# Binding a helical face of a Pseudomonas DUF3077 protein

This site on a DUF3077 domain-containing protein from Pseudomonas poses a problem of mixed chemistry. Its helices present alanine, leucine, isoleucine and methionine among polar and charged neighbours, while a glycine-containing loop exposes backbone groups. A binder has to cover the greasy surface and compensate any polar group that it takes out of water.

Target sequence: MNAHVKLNAAIATTTETCAFLMLPGGGHLLETKDACEMKTSLEVASSLAEGVRLFAQRLADDINDGGFVHLDEMKALSFCAEAAAAITTSVSRSIPEPDNAAD

Starting minibinder, 78 residues: MTAEEFEKAKQAAIEIMKNPNPEIVDKLPDEEFELFLLLLFILSASSSGSSFAALLRRLPPSPRFRRRFRRFLRRIRR

Predicted starting complex, target first:
């Protein structure tokens, strides 16, 4: 066990809510649940991002091979990407802002 | 498609969302162009910034872009 693990055990390990899924008129339909476990939340976000990468690549391959893609498949990937971003943001909000931690 | 090609198309989409530049888009190989458009749609739809349609209107049309874009649109079904 290293010093970073010991120190982080004394710091808040829960997430802050983050709204996502933008509606056409503005605002958001969904939000992440407050007070989720940070490590698990990041693992879910990482898995969603990898899923988006894999599915987007397959859809592009289909188009390049002369196939078709349904618009709702593209919208489903957009949802997964937005969810992953919202989860990541929900973790980032719960961590104190250092001087140069910019995305 | 390789992870490297994916990353190139993703960075091109991110760059266009920030600052539309037709030269970057016209230089993309056909394989990366399809992924670029897909990622631009996905990322712009989840952004509070410009919509996909608004981004495309800011790009000066070239004959090559218009041809490849029309081909892409024919592959999209509702």
């Amino acid at each position: 066990m290293n010093a970073h693990v010991k120190l982080n055990a004394a710091i808040a390990t829960t997430t802050e809510t983050c709204a996502f899924l933008m509606l056409p008129g503005g605002g958001h339909l969904l939000e992440t649940k407050d007070a989720c476990e940070m490590k698990t939340s990041l693992e879910v976000a990482s898995s969603l991002a990898e899923g988006v990468r894999l599915f987007a690549q397959r859809l592009a391959d289909d188009i390049n091979d002369g196939g078709f893609v349904h618009l709702d498949e593209m919208k489903a990937l957009s949802f997964c990407a937005e969810a992953a971003a919202a989860i990541t943001t929900s973790v980032s909000r719960s961590i104190p802002e250092p001087d140069n931690a910019a995305d | 498609m390789t992870a490297e090609e994916f990353e190139k198309a993703k960075q091109a989409a991110i760059e266009i969302m920030k600052n539309p530049n037709p030269e970057i888009v016209d230089k993309l190989p056909d394989e990366e162009f399809e992924l670029f458009l897909l990622l631009l749609f996905i990322l712009s739809a989840s952004s509070s910034g410009s919509s996909f349609a608004a981004l495309l209107r800011r790009l000066p049309p070239s004959p090559r872009f218009r041809r490849r874009f029309r081909r892409f649109l024919r592959r999209i079904r509702r």

All structures and binding effects described here are computed, and none has been measured.

The binder starts with helix 3 against the target's helices, and with helix 5 and the tail beside the target's loop. Each candidate makes one swap in the working design, meaning the best design so far, and is compared with it.

## Helix 2 and the edge of helix 5

The first candidate has serine in place of the binder's Lys27, and the predicted consequence is greatly weakened binding. Lys27 sits in helix 2 with no stable hold on the target, yet the serine version cannot be placed reliably. The contacts do not explain this loss.

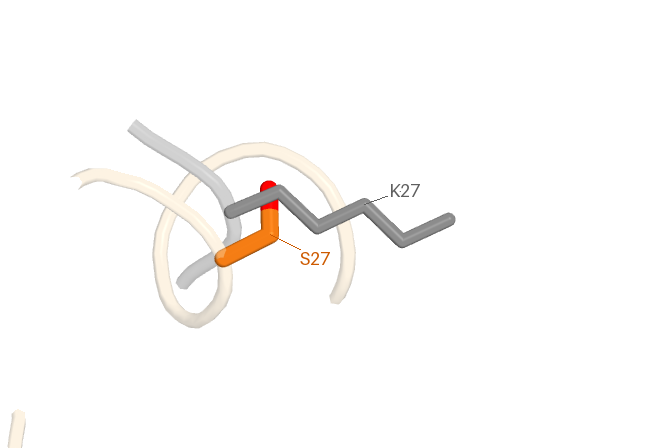
Serine in place of Lys27, with the old side chain gray and the new one orange; target residues, blue in these close-ups, are too distant to appear. In every panel, a dashed line is a polar contact in that particular model; the description keeps to bonds found in a majority of the models.

Tyrosine in place of Arg74 raises a flag for a possible large loss of predicted affinity. This helix 5 arginine only grazes the target's Phe68, and with tyrosine no dependable binding arrangement emerges. So light a contact does not account for the effect.

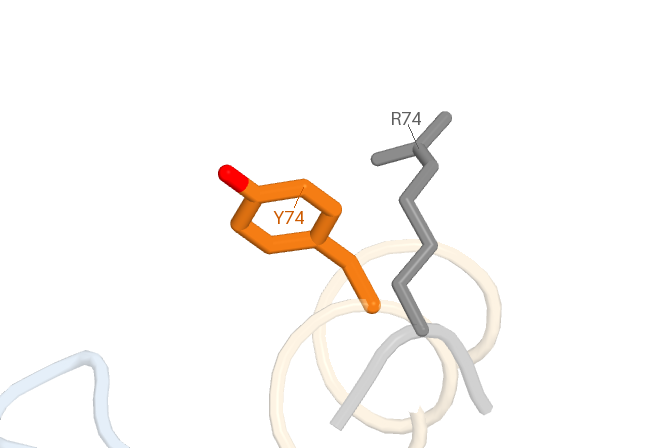
Tyrosine in place of Arg74, overlaid on the working design's pose, with no target residue near enough to draw.

For alanine in place of Val25, the call is that predicted binding is up. Neither residue makes lasting contact with the target from helix 2, so any benefit is presumably indirect, perhaps because alanine suits a helix better than valine does. Ala25 enters the working design.

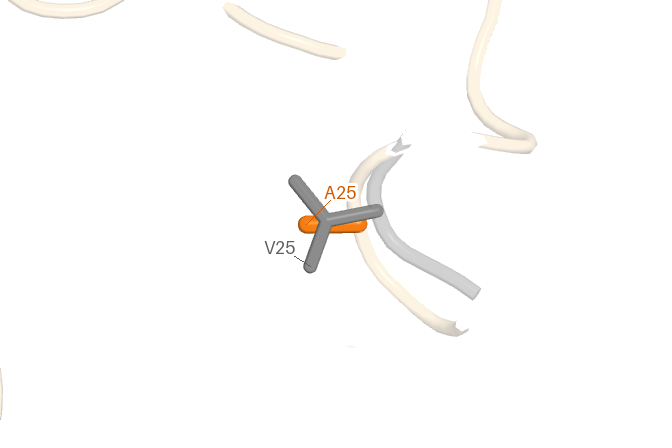
Alanine in place of Val25, with no target residue within drawing range.

## Helix 3 against the target's helices

With tyrosine in place of Leu35, the target is expected to be bound far less well than by the working design. Leucine rests on the target's Ala56 and Ala60, whereas the tyrosine candidate finds no convincing position. Small alanines let a helix approach closely, which may leave little room for a ring with a polar tip.

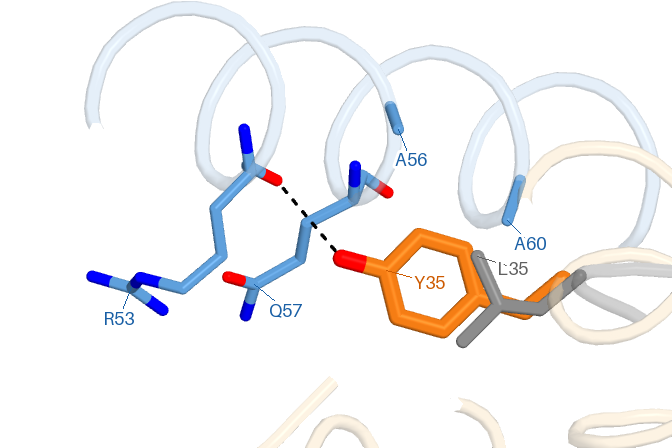
Tyrosine in place of Leu35, beside target residues Arg53, Ala56, Gln57 and Ala60.

Were the binder to take phenylalanine in place of Glu31, the predicted result would be a large loss of binding. Glu31 lies against the target's Asn64 and makes a backbone hydrogen bond with it, but the swap leaves the whole complex uncertain. Phenylalanine has the same backbone groups, so the trouble may be its bulky nonpolar ring at a polar edge.

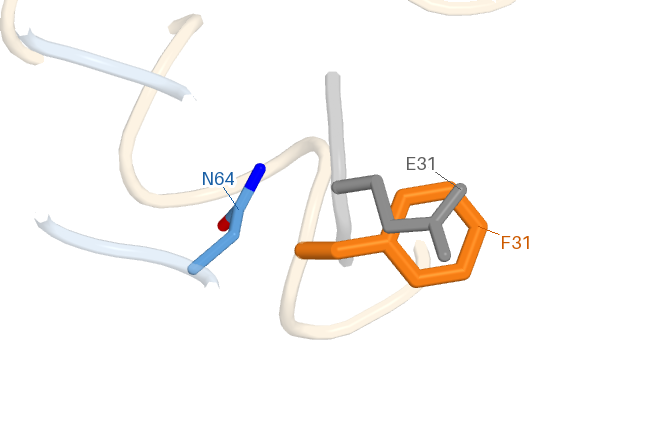
Phenylalanine in place of Glu31, beside the target's Asn64.

Isoleucine in place of Leu38 has the computed consequence of strengthening binding. Leucine touches the target's Leu59, Ala60, Ile63 and Met74, while isoleucine settles on Ala56, Leu59 and Ala60. Elsewhere, the binder's Ile42 gains the target's Val52, and the binder's Ile76 shifts from target Met74 to Val69. The two isomers are similarly hydrophobic, which points to shape as the advantage. Ile38 is carried forward.

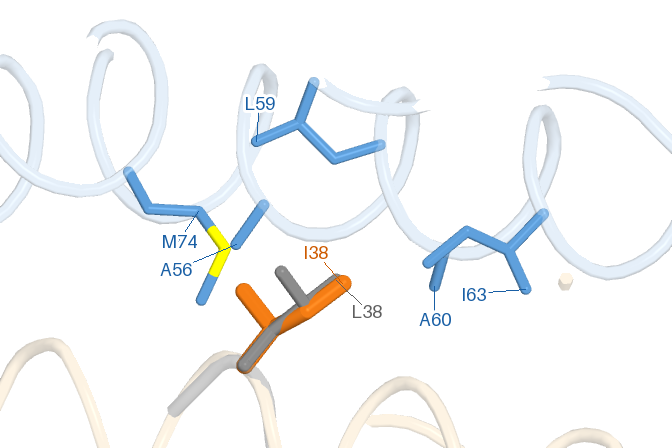
Isoleucine in place of Leu38, among target residues Ala56, Leu59, Ala60, Ile63 and Met74.

The flag on alanine in place of Phe41 is a possible steep drop in modelled affinity. The ring spans the target's Leu71, Met74 and Lys75, and without it the binder has no well-defined placement. A methyl group probably cannot reach across this patch.

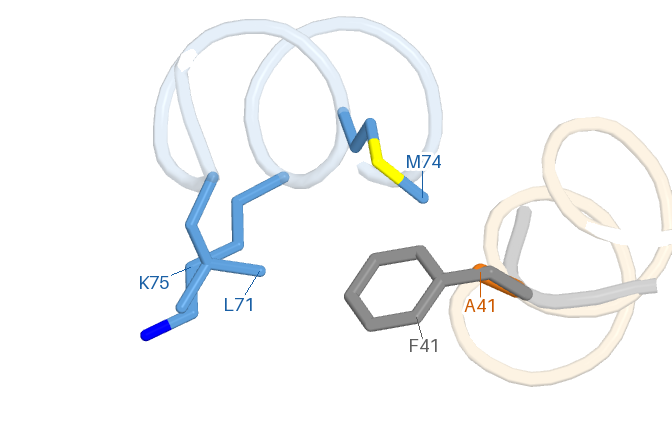
Alanine in place of Phe41, overlaid on the working design's pose near target residues Leu71, Met74 and Lys75.

## Around the target's Ile63

On leucine in place of Arg75, the call is that predicted binding is sharply down. From helix 5, arginine lies along the target's Ile63, Gly66 and Phe68 and donates a hydrogen bond to the Gly66 backbone, while its own backbone pairs with target Val69. The leucine candidate yields no trustworthy complex. Its side chain cannot form a hydrogen bond, which may be part of the cost.

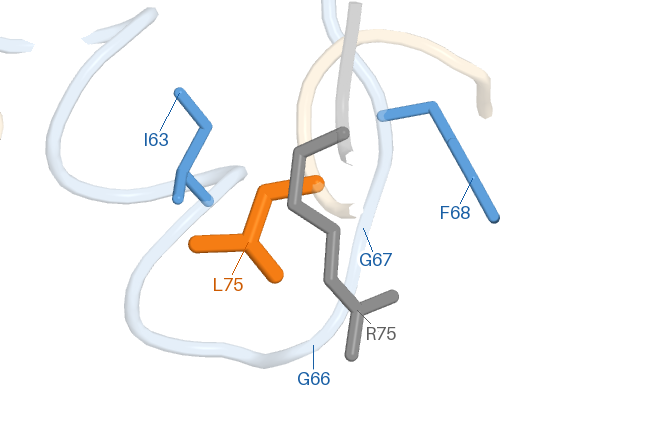
Leucine in place of Arg75, overlaid on the working design's pose near target residues Ile63, Gly66, Gly67 and Phe68.

With proline in place of Glu34, the target is predicted to be bound better than by the working design. Glutamate touches the target's Ile63 and Asn64, and proline keeps only Ile63. The binder's Glu31 also stops packing against Asn64. Proline is often tolerated near the start of a helix, and here it may stiffen helix 3 while giving Ile63 a nonpolar partner. Pro34 joins the working design.

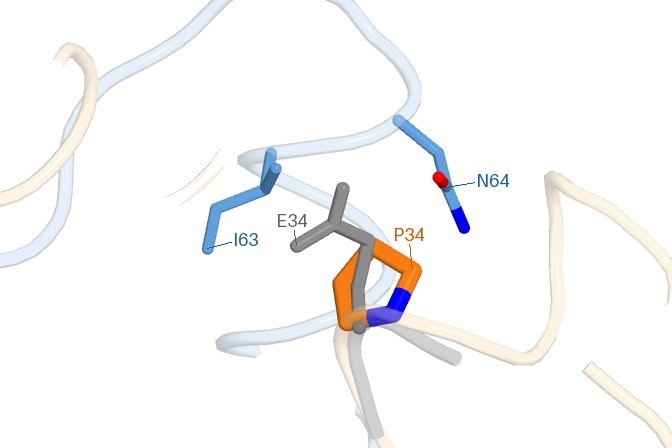
Proline in place of Glu34, beside target residues Ile63 and Asn64.

## The polar margins

Were alanine to stand in place of the binder's Ser46, computed binding would be essentially unchanged. Serine brushes the target's Glu82 from helix 3, and alanine sits against both Ala81 and Glu82. The added contact brings no evident benefit, so Ser46 stays.

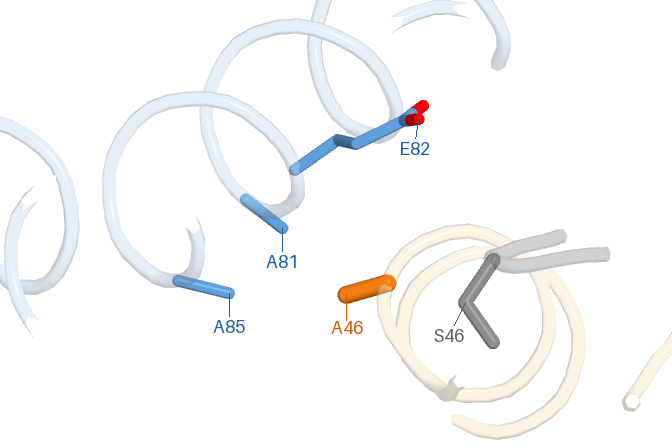
Alanine in place of Ser46, near target residues Ala81, Glu82 and Ala85.

The predicted consequence of asparagine in place of Arg75 is roughly preserved binding. Asparagine gives up packing against the target's Gly66 and Phe68, but keeps the Ile63 contact and the backbone pairing with Val69. It also hydrogen-bonds to the backbone of target Gly67, which may substitute for arginine's bond to Gly66. The working design retains arginine.

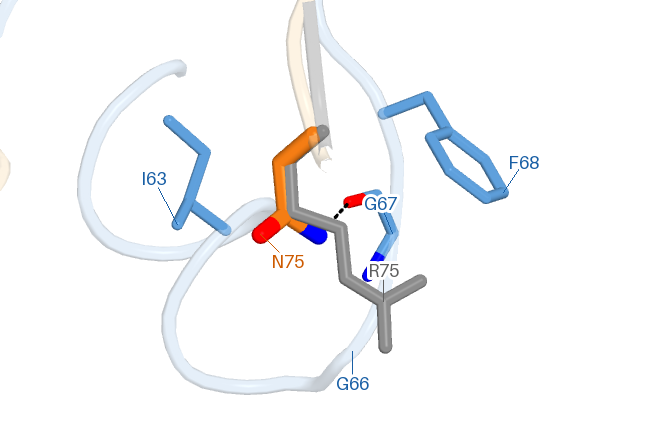
Asparagine in place of Arg75, with target residues Ile63, Gly66, Gly67 and Phe68.

Lysine in place of Asp30 is flagged as possibly neutral for predicted affinity. Either residue, early in helix 3, only skims the target's Asn64, which may be why reversing the charge matters so little. Asp30 stays.

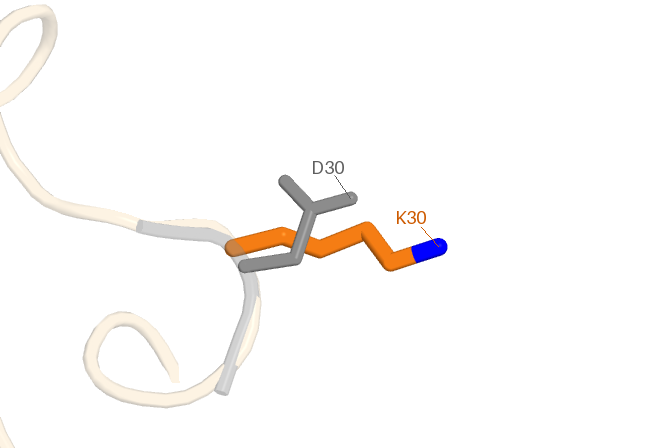
Lysine in place of Asp30, with no target residue close enough to show.

For threonine in place of Ser46, the call is that modelled binding is about flat. Like alanine, threonine turns a glancing touch on the target's Glu82 into packing against Ala81 and Glu82. This margin seems indifferent among these small residues, and the swap is not kept.

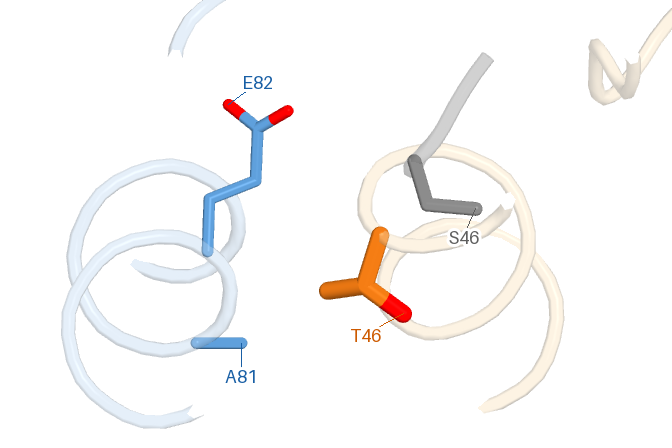
Threonine in place of Ser46, beside target residues Ala81 and Glu82.

## The hydrophobic centre

With phenylalanine in place of Ile42, the target is expected to be held much more weakly than by the working design. The ring keeps isoleucine's contacts with target Leu77 and Ser78 and also reaches Val52. However, the binder's Phe41 loses target Leu71, and its Arg77 loses target His70. The extra bulk on helix 3 may lever other parts of the interface out of position.

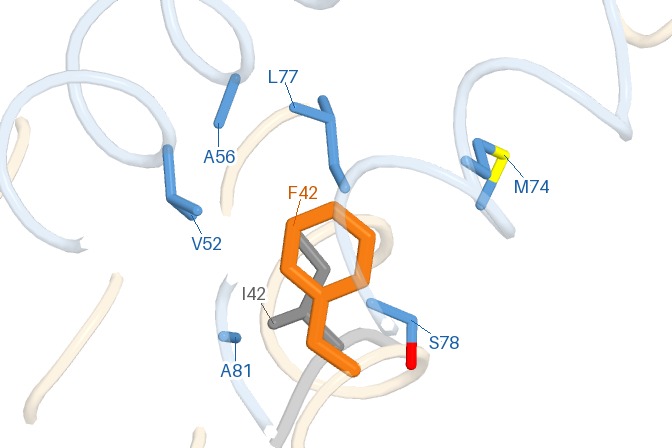
Phenylalanine in place of Ile42, among target residues Val52, Ala56, Met74, Leu77, Ser78 and Ala81.

Were the binder to carry lysine in place of Leu35, a large loss of binding would be predicted. Lysine keeps the target's Ala60 and hydrogen-bonds to Gln57, but leaves Ala56, and the binder's Phe6 loses its own contact with Gln57. The new bond apparently cannot repay the lost packing. Together with the tyrosine result, this suggests a position suited to a medium-sized nonpolar side chain.

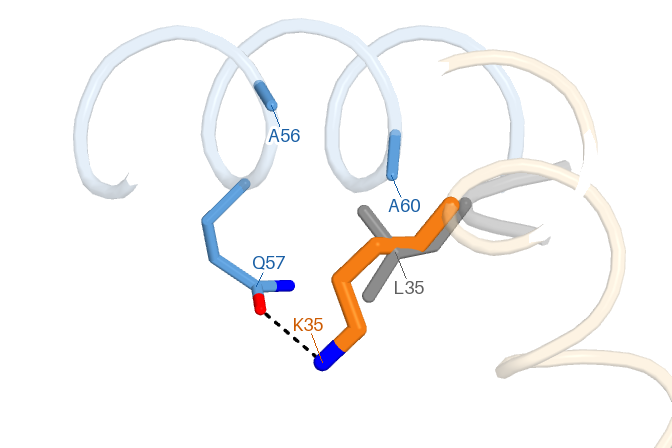
Lysine in place of Leu35, beside target residues Ala56, Gln57 and Ala60.

## The tail and the target's loop

Methionine in place of Arg78 leaves predicted binding about the same. The binder's terminal arginine sits near the target's Lys75, another positive charge. Methionine removes that pairing, touches target Leu71 and makes a backbone hydrogen bond with His70. A chain end may be too mobile to profit from these changes, and Arg78 stays.

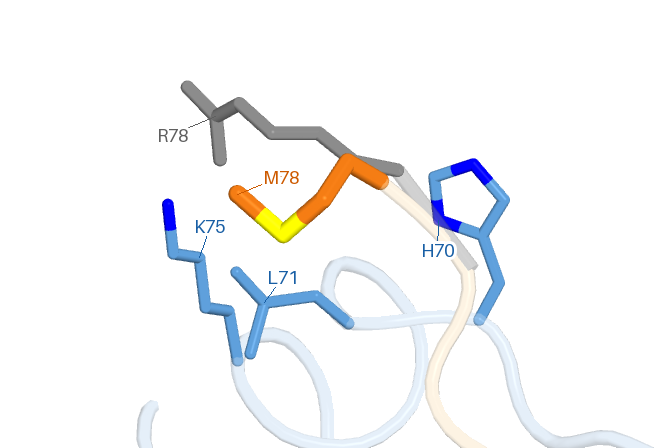
Methionine in place of Arg78, near target residues His70, Leu71 and Lys75.

Methionine in place of Arg75 draws a flag for a possible loss of computed affinity. It preserves the packing against target Ile63, Gly66 and Phe68 and the backbone pairing with Val69. The hydrogen bond to Gly66 disappears, however, and the binder's Ile38 loses target Ala56. Since asparagine holds level while leucine and methionine fall behind, a side-chain bond to the loop looks like the important feature. Arginine is retained.

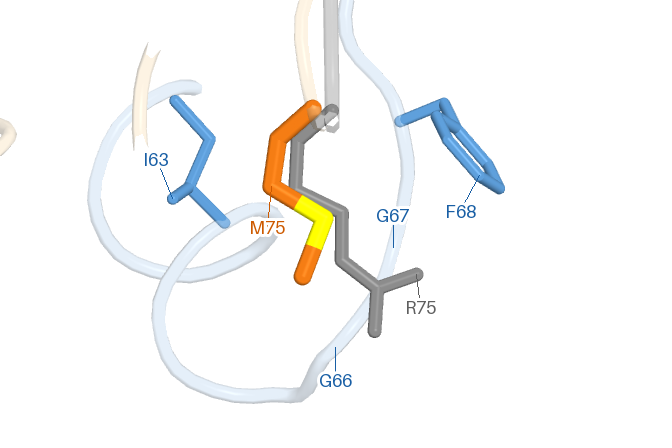
Methionine in place of Arg75, with target residues Ile63, Gly66, Gly67 and Phe68.

## The interface as a whole

The best design combines alanine in place of Val25, proline in place of Glu34 and isoleucine in place of Leu38. It is predicted to bind far better than the starting design, and its interface is modelled with confidence.

Final sequence: MTAEEFEKAKQAAIEIMKNPNPEIADKLPDEEFPLFLILLFILSASSSGSSFAALLRRLPPSPRFRRRFRRFLRRIRR

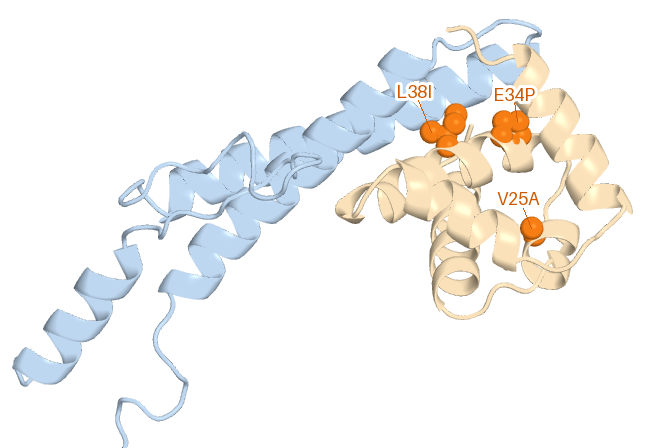
The whole final complex, with the target pale blue, the binder pale orange and the side chains that differ from the start as orange spheres.

The predictions favor a closely fitted hydrophobic face on helix 3. The binder's Pro34 meets target Ile63, while its Leu35 and Ile38 supply aliphatic packing around target Ala56 and Ala60. Its Phe41 lays a broad ring over target Leu71, Met74 and Lys75, and its Ile42 fits against target Leu77 and Ser78.

At the target's loop, they favor a hydrogen-bond donor at binder position 75, either arginine or asparagine. The modelled backbone bonds from binder positions 75 and 77 to target Val69, and from 77 to Leu71, also look worth preserving, though no swap isolates them. Binder positions 30, 46 and 78 tolerate the alternatives tried.

The predictions argue against an aromatic ring at binder positions 31, 35 or 42, lysine at 35, a small residue at 41 and a nonpolar one at 75. They also favor Ala25, Lys27 and Arg74 despite little or no target contact, so a position outside the main interface should not be assumed free to change.